# A nanobody against a Bdellovibrionales phosphatase domain

The target is a phosphotyrosine protein phosphatase I domain-containing protein from unclassified Bdellovibrionales, possibly shown as a single domain.

Target sequence: MKGILFLCVENHARSQMAEGLARHFLGHQNDIYSAGSKPAKRVHPMATAVMAEIGIDISGQYPKSIDTIDLSKIQLIVTLCADEECPKIPSKIRHERWAISDPSYNAKEQTNEQIRKFRKIRDSLRQLVLNLRAADQVW

Starting nanobody: EVQLQASGGGLVQAGGSLRLSCAASRSIAGSYLNGWYRQAPGKQRELVASIFRGGIILYPDSVKGRFAISRDNAENTVYLQMNSLKPEDTAVYYCNTEIDEYNEFWGQGTQVTVSS

Predicted structure:
């Protein structure tokens, strides 16, 4: 079982959706983790809602510090940062960068626009997760 | 601080309907979201309906078309209309209100039991 860790700064939106998608599509073949360098208090409720729309329940997921992750179990780290400084990671672990903008950045955004952004990012992450599954199958 | 009282649960036959109510101790107009969740024994709590600021409603696929969330600002009450109930809908149902993205409040649960 290969350990995959999804990282962003707050671990409340992008990396939580990536965790849910990866658990769903990469299933029992991989151990899936997410964490942040400055974890938020909870998963962003819009992330939970848009994931639920496609039948993926992340209500039981929670933000956590990268310091709580046993990196010896991790073979791939995926960082999701676009415009912010990514968490530092050990150079020995395989690393991929998925540049995804933080959908929660604009606090003044109308809810309908916020929902569109969360849906778009969810769908982008879904395709990126499916690409990982295809690449792993080349082995 | 917002106090929430969930009610309307009970025993119902499969195919039946129930309407849950979540009464708030003060105005919920303008809240970021109101939500309904459920938790079956031995399972994690899961979202079943959200109504966001501006009246935008999202449902998980498992209840879409069967459940309807609504909000009555004059009564400070959020409703969940549950139709075509299945035994799989058996759970304790909880409501929440989030005034903003950082302040959430939860009601006590109300039991829904759907017999086959």
């Amino acid at each position: 079982m290969k350990g995959i860790l999804f990282l962003c700064v707050e671990n409340h939106a992008r990396s939580q959706m990536a965790e849910g998608l990866a658990r769903h599509f990469l299933g029992h073949q991989n151990d899936i983790y997410s964490a942040g360098s400055k974890p938020a208090k909870r998963v962003h409720p819009m992330a939970t809602a848009v994931m639920a729309e496609i039948g993926i329940d992340i209500s039981g997921q929670y933000p956590k510090s990268i310091d709580t992750i046993d990196l010896s179990k991790i073979q791939l780290i995926v960082t999701l940062c676009a415009d912010e400084e990514c968490p530092k990671i050990p150079s020995k672990i395989r690393h991929e960068r998925w540049a995804i903008s933080d959908p929660s950045y604009n606090a003044k955004e109308q809810t309908n626009e916020q929902i569109r952004k969360f849906r778009k990012i969810r769908d982008s992450l879904r395709q990126l997760v499916l690409n990982l599954r295809a690449a792993d199958q080349v082995w | 601080e917002v106090q929430l009282q969930a009610s309307g649960g009970g025993l119902v036959q499969a195919g039946g309907s129930l309407r849950l109510s979540c009464a708030a101790s003060r105005s919920i107009a303008g809240s970021y979201l109101n939500g309904w969740y459920r938790q079956a024994p031995g399972k994690q709590r899961e979202l079943v309906a959200s109504i966001f600021r501006g009246g935008i409603i999202l449902y998980p696929d498992s209840v879409k078309g069967r459940f309807a969330i609504s909000r009555d600002n004059a009564e400070n009450t959020v409703y969940l209309q549950m139709n075509s109930l299945k035994p799989e809908d058996t759970a304790v149902y909880y409501c929440n209100t989030e005034i903003d993205e950082y302040n959430e409040f939860w009601g006590q649960g109300t039991q829904v039991t759907v017999s086959s």

The target's site spans a helix bearing Pro45, Met46, Ala49 and Glu53, another bearing Thr111, Asn112, Gln114 and Ile115, and loop residues including Arg42, His44 and Ser59. Numbering is sequential along each chain and follows no antibody scheme.

All structures and binding effects here are computed, with no experimental measurements behind them. Each mutant is made from, and compared with, the working design, meaning the best so far.

## The CDR2 face and the Arg42 edge

What happens when the nanobody changes isoleucine 56 to glutamine and tyrosine 102 to glutamine?

The pair is predicted to be helpful, and both mutations enter the working design. In CDR2, Gln56 keeps isoleucine's contacts with target Asn112 and Ile115 and adds a hydrogen bond to Thr111. Position 102 in CDR3 only grazes target Arg42, before and after. Elsewhere, binder Tyr32 reaches target Thr111, Gly54 takes over Arg53's backbone bond to that threonine, and framework hydrogen bonds shift or disappear. An amide plausibly suits this partly polar patch, though neither mutation is tested alone.

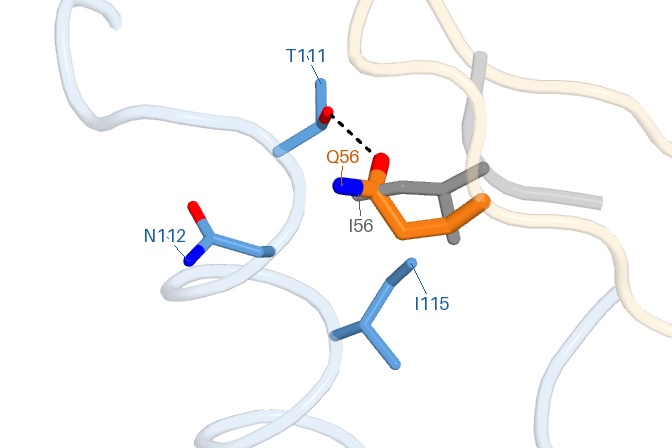
Isoleucine 56 to glutamine, with the old side chain gray, the new one orange, and target Thr111, Asn112 and Ile115 blue. Dashes in these pictures mark polar contacts in a single prediction; a bond that most other predictions lack is treated as absent in the text.

How does phenylalanine 52 to histidine, also in CDR2, fare?

It is expected to reduce affinity sharply. Phe52 lies against target Met46, Ala49, Thr111 and Ile115, bridging the helices, whereas the mutant cannot be placed reliably. A smaller, more polar ring probably suits this largely hydrophobic surface poorly.

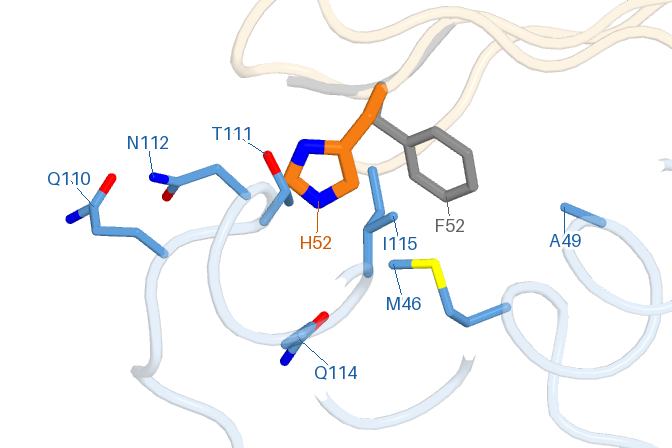
Phenylalanine 52 to histidine, overlaid on the earlier pose near target Met46, Ala49, Thr111 and Ile115.

What does glutamate 98 to aspartate do in CDR3?

This mutation is computed to be favorable and is carried forward. Asp98 keeps the salt bridge to target Arg42 and gives up glutamate's contact with Pro45. The shorter side chain may sacrifice less flexibility on binding, but the contacts alone do not explain the gain.

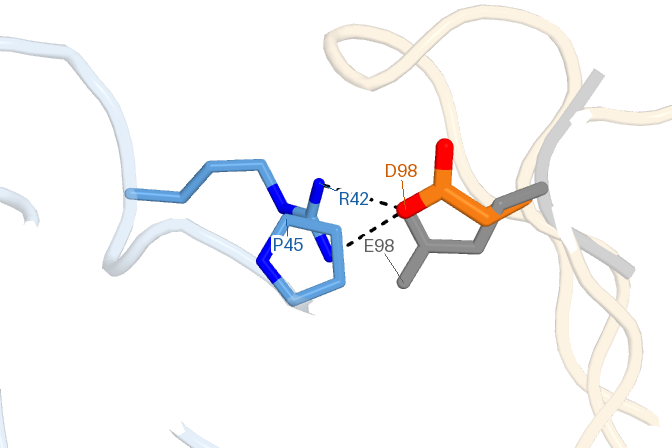
Glutamate 98 to aspartate, beside target Arg42 and Pro45.

## The surface between Pro45 and Thr111

In CDR1, what follows from changing tyrosine 32 to tryptophan?

The mutation is predicted to be very harmful. Tyr32 touches target His44, Pro45, Thr111 and Gln114, hydrogen bonding to the last. Trp32 keeps the first two and adds target Met46, but leaves the other helix. Binder Gly54 and Gln56 also lose their bonds to target Thr111. These losses likely outweigh a new contact between framework Gln44 and target Gly60.

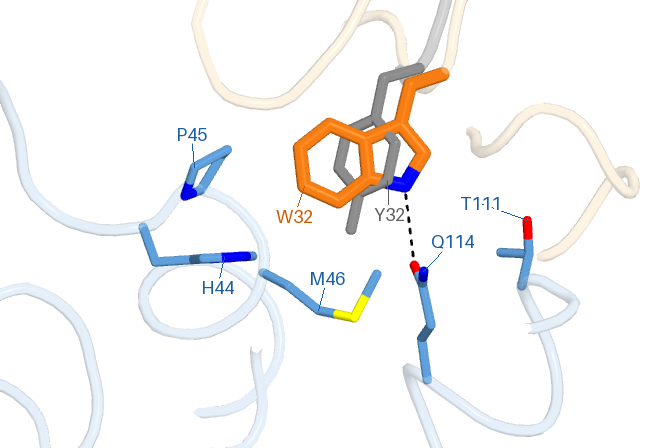
Tyrosine 32 to tryptophan, among target His44, Pro45, Met46, Thr111 and Gln114.

What if tyrosine 32 to tryptophan comes with serine 50 to asparagine?

Together they are computed to be strongly unfavorable. Ser50, in CDR2, only brushes target Ala49 in the working design. The mutant has no dependable bound arrangement, so its contacts cannot show what either mutation contributes.

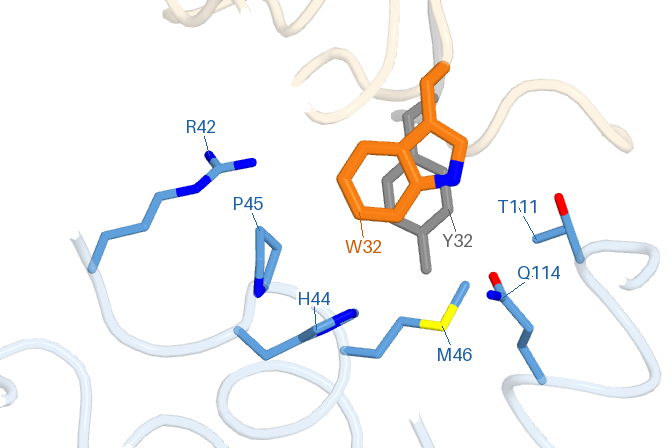
Tyrosine 32 to tryptophan, near target Arg42, His44, Pro45 and Gln114.

How do phenylalanine 52 to threonine, glutamine 56 to valine, aspartate 98 to glutamate and glutamate 101 to aspartate combine?

They are expected to reduce affinity greatly, and the binding position becomes uncertain. Threonine lacks the ring that spans the helices, and valine's side chain cannot hydrogen bond to target Thr111. Shortening Glu101 in CDR3 may disturb its bonds to target Arg42 and His44, while Glu98 reverses an earlier gain. Any of these could contribute.

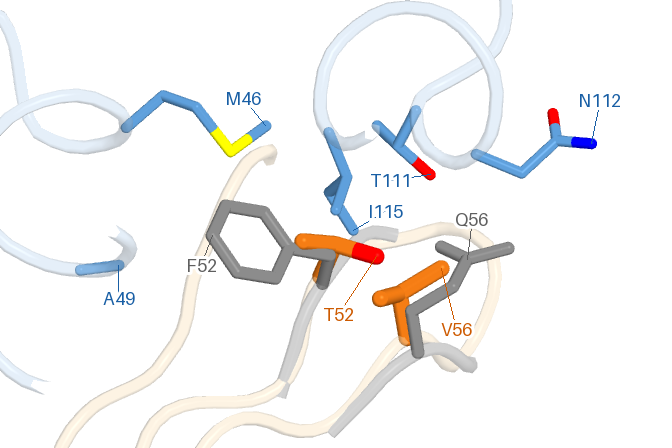
Glutamine 56 to valine and phenylalanine 52 to threonine, overlaid on the earlier pose near target Met46, Ala49, Thr111 and Ile115.

What comes of pairing tyrosine 32 to tryptophan with isoleucine 57 to threonine?

The prediction is that they are very harmful. Position 57 in CDR2 makes no lasting target contact with either side chain. Trp32 again trades target Thr111 and Gln114 for Met46, and binder Gly54 and Gln56 again lose their hydrogen bonds. New contacts with target Arg42, Ala52 and Asp57 apparently do not compensate.

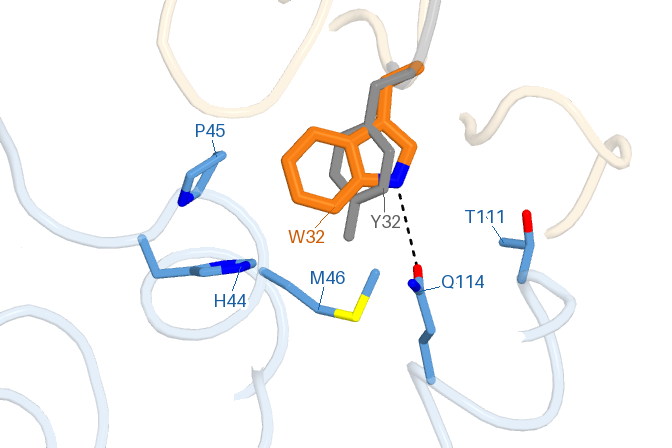
Tyrosine 32 to tryptophan, with target His44, Pro45, Met46, Thr111 and Gln114.

## The CDR loops across both helices

What is the effect of phenylalanine 52 to leucine with leucine 58 to serine?

This mutant is computed to be highly unfavorable, and no trustworthy complex emerges. In the working design, Leu58 of CDR2 rests on target Ala49, Val50 and Glu53, next to the patch under binder Phe52. Shrinking both side chains probably removes much of the hydrophobic cover.

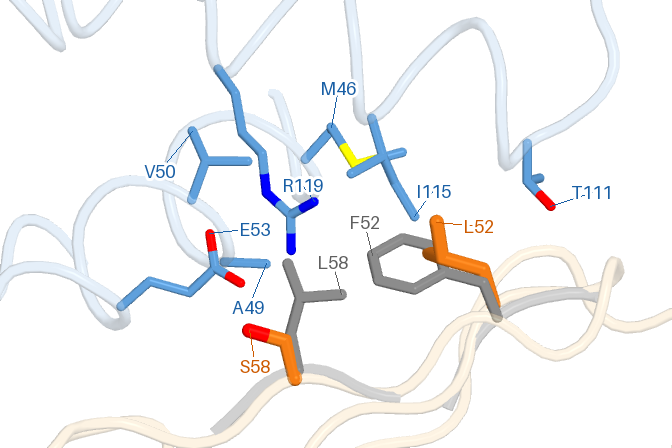
Leucine 58 to serine and phenylalanine 52 to leucine, overlaid on the earlier pose near target Met46, Ala49, Val50 and Glu53.

What about tyrosine 32 to tryptophan, phenylalanine 52 to methionine, arginine 53 to leucine and glycine 54 to leucine?

The set is predicted to be severely harmful, leaving the nanobody's placement unresolved. Binder Arg53 only skims target Thr111, but Tyr32 and Phe52 press against it and Gly54 bonds to it through the backbone. A flexible chain at 52 or added bulk at 54 could unsettle this cluster.

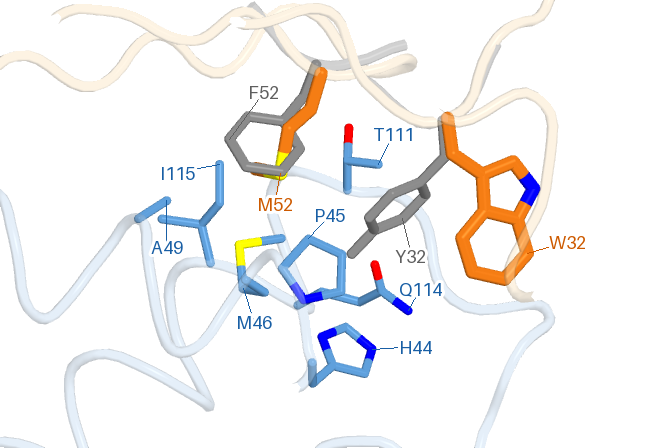
Tyrosine 32 to tryptophan and phenylalanine 52 to methionine, overlaid on the earlier pose near target Pro45, Met46, Thr111 and Gln114.

How does the design respond to glycine 54 to alanine plus tyrosine 59 to phenylalanine, both in CDR2?

They are expected to reduce affinity. Ala54 loses the backbone bond to target Thr111, which also loses its bond with binder Gln56 and its contact with Tyr32. Gln56 bonds to target Asn112 instead, and binder Asp98 reaches target Pro45. Either ring at 59 scarcely meets target Glu53, so the disturbance around Thr111 seems the likelier cause.

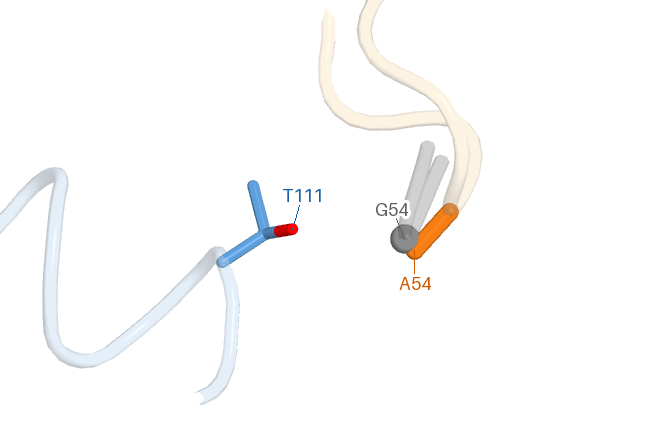
Glycine 54 to alanine, beside target Thr111.

What results from tyrosine 32 to arginine, leucine 58 to isoleucine, tyrosine 59 to arginine and glutamate 104 to tyrosine?

The combination is computed to be very unfavorable, with no reliable binding geometry. It removes the charge behind a salt bridge from Glu104 in CDR3 to target Arg42, replaces the ring over Pro45 and reshapes the side chain over Val50. The added positive charge may also suit an arginine-bearing site poorly.

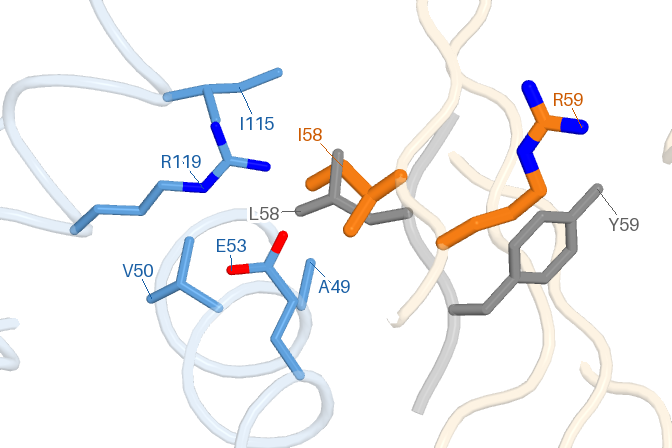
Leucine 58 to isoleucine and tyrosine 59 to arginine, near target Ala49, Val50, Glu53, Ile115 and Arg119.

What does isoleucine 99 to leucine do in CDR3?

It is predicted to be harmless but brings no clear gain, so the working design keeps Ile99. Neither residue touches the target steadily, which probably explains why swapping the isomers matters little.

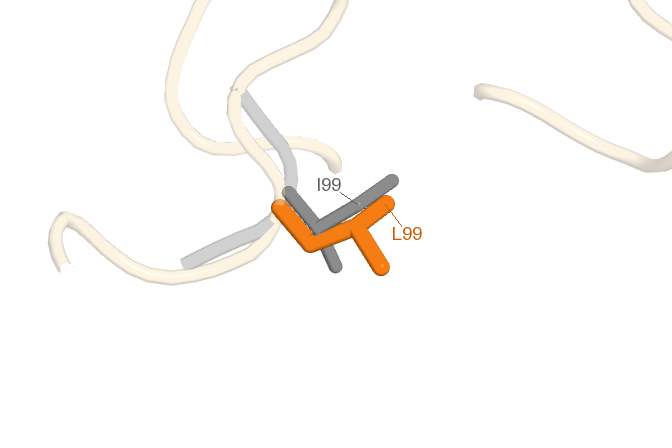
Isoleucine 99 to leucine, with no target residue near enough to draw.

How do tyrosine 32 to serine, leucine 33 to glutamate, tyrosine 59 to phenylalanine and glutamate 101 to glycine fare together?

They are expected to reduce affinity steeply, and the mutant cannot be positioned with confidence. Tyr32 and Leu33 of CDR1 both cover target Pro45, whose nonpolar ring is probably ill served by a small hydroxyl and a carboxylate. Binder Gly101 also leaves no side chain to meet target His44.

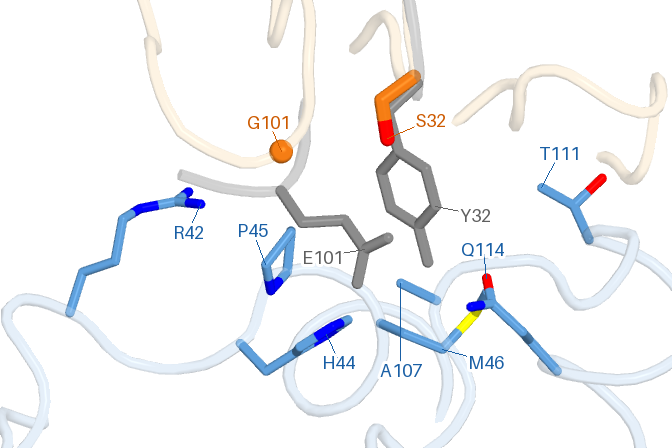
Tyrosine 32 to serine and glutamate 101 to glycine, overlaid on the earlier pose near target Arg42, His44, Pro45 and Gln114.

What happens with glycine 54 to alanine on its own?

The single mutation is predicted to be strongly harmful. The backbone bond to target Thr111 gives way to a faint touch. Glycine can adopt backbone angles that alanine resists, and CDR2 may need that freedom here. The contacts do not explain why the penalty is larger than when binder Phe59 accompanies it.

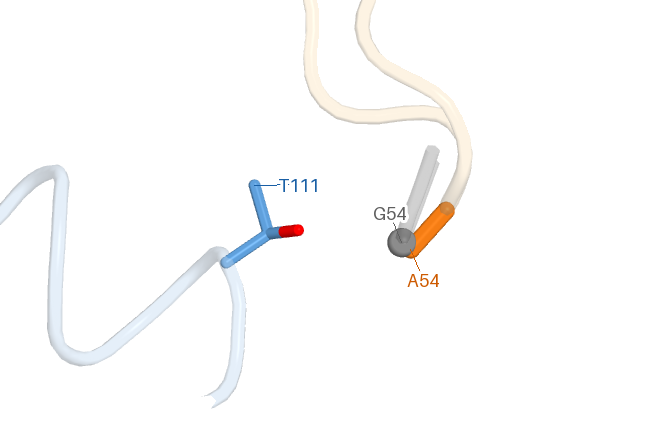
Glycine 54 to alanine, next to target Thr111.

## Around Met46 and Gln114

What follows from tyrosine 32 to phenylalanine with serine 50 to asparagine?

The pair is computed to be highly unfavorable. Lacking a hydroxyl, Phe32 touches target Gln114 without bonding to it, and it exchanges Pro45 for Met46. Binder Asn50 only grazes target Pro45 and Ala49, while Glu101 no longer rests against target His44. The missing hydrogen bond is a plausible cause, though it is not isolated.

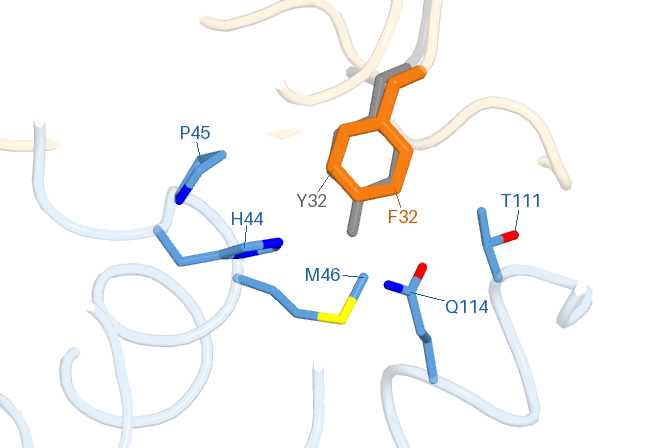
Tyrosine 32 to phenylalanine, among target His44, Pro45, Met46, Thr111 and Gln114.

What do tyrosine 32 to glycine, glycine 54 to asparagine, glutamine 56 to asparagine and leucine 58 to lysine produce?

They are predicted to be very harmful, and no convincing complex is found. The nanobody loses its ring at 32 and its flexible glycine at 54, shortens the amide that reaches target Thr111, and brings a charge near Ala49 and Val50. Its hold on both helices probably suffers.

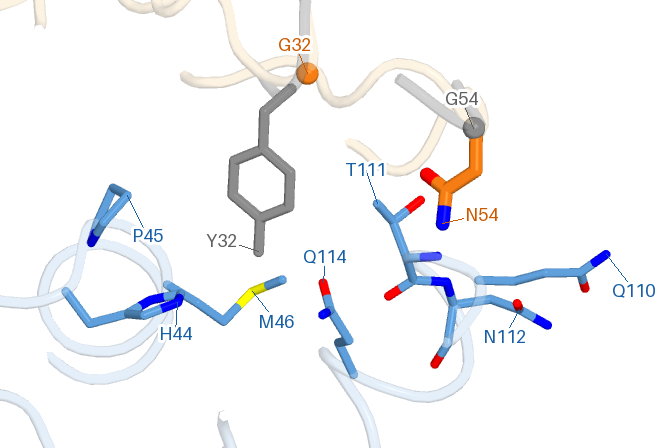
Tyrosine 32 to glycine and glycine 54 to asparagine, overlaid on the earlier pose near target His44, Pro45, Thr111 and Gln114.

What comes of tyrosine 32 to tryptophan, leucine 33 to methionine, serine 50 to asparagine and isoleucine 99 to leucine?

They are expected to enhance affinity, and all four join the working design. Trp32 covers target His44, Pro45 and Met46, and this time it also hydrogen bonds to Gln114, while CDR2 keeps its bonds to Thr111. Met33 lies on target Pro45 as leucine does, Asn50 makes only faint contact, and Leu99 makes none that lasts. Binder Glu101 trades packing against target His44 for a bond to Gln114, and framework Gln44 meets target Gly60.

The accompanying mutations may let the indole fit without breaking the polar network. Since Trp32 with Asn50 fares poorly, the difference points to Met33, Leu99 or both.

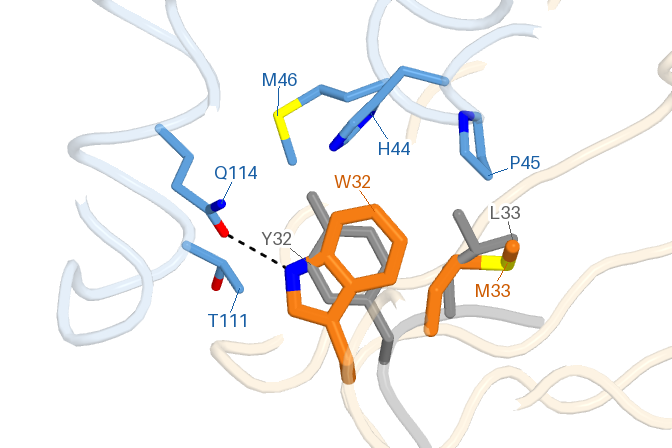
Tyrosine 32 to tryptophan and leucine 33 to methionine, near target His44, Pro45, Met46, Thr111 and Gln114.

How does phenylalanine 52 to tryptophan affect this working design?

It is computed to be about neutral, and Phe52 stays. Trp52 keeps target Met46, Thr111 and Ile115 and exchanges Ala49 for Pro45. Meanwhile, binder Trp32 and Glu104 lose their packing against target Met46 and Arg42, respectively. The larger ring seems to redistribute contact without improving it.

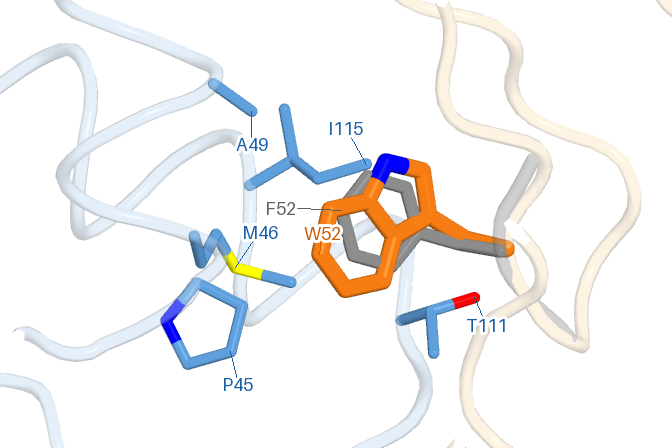
Phenylalanine 52 to tryptophan, among target Pro45, Met46, Ala49, Thr111 and Ile115.

## The whole interface

The best design overall is: EVQLQASGGGLVQAGGSLRLSCAASRSIAGSWMNGWYRQAPGKQRELVANIFRGGQILYPDSVKGRFAISRDNAENTVYLQMNSLKPEDTAVYYCNTDLDEQNEFWGQGTQVTVSS

It differs from the start by Trp32, Met33, Asn50, Gln56, Asp98, Leu99 and Gln102. Together these are expected to enhance affinity greatly, and the interface is modelled with confidence.

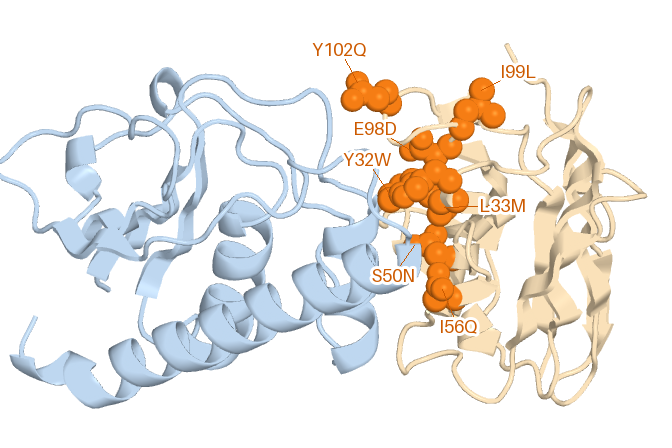
The final complex, with the target pale blue, the nanobody pale orange and the mutated side chains as orange spheres.

The predictions favor a binder that spans both helices with aromatic rings. Position 52 does best with phenylalanine or tryptophan over target Met46 and Ile115. Position 32 does best with a ring that covers target Pro45 and hydrogen bonds to Gln114: tyrosine, or tryptophan when accompanied by Met33, Asn50 and Leu99. Nonpolar side chains at binder positions 33 and 58 complete the packing, though neither is tested alone.

Around this core, the favored designs hold target Thr111 through Gly54 and Gln56. They meet target Arg42 and His44 with an acidic CDR3, preferring aspartate at 98 and retaining glutamates at 101 and 104. The predictions argue against small or polar residues at 52, any side chain at 54, and combinations that strip away those acids or break the hydrogen bonds to target Thr111 and Gln114.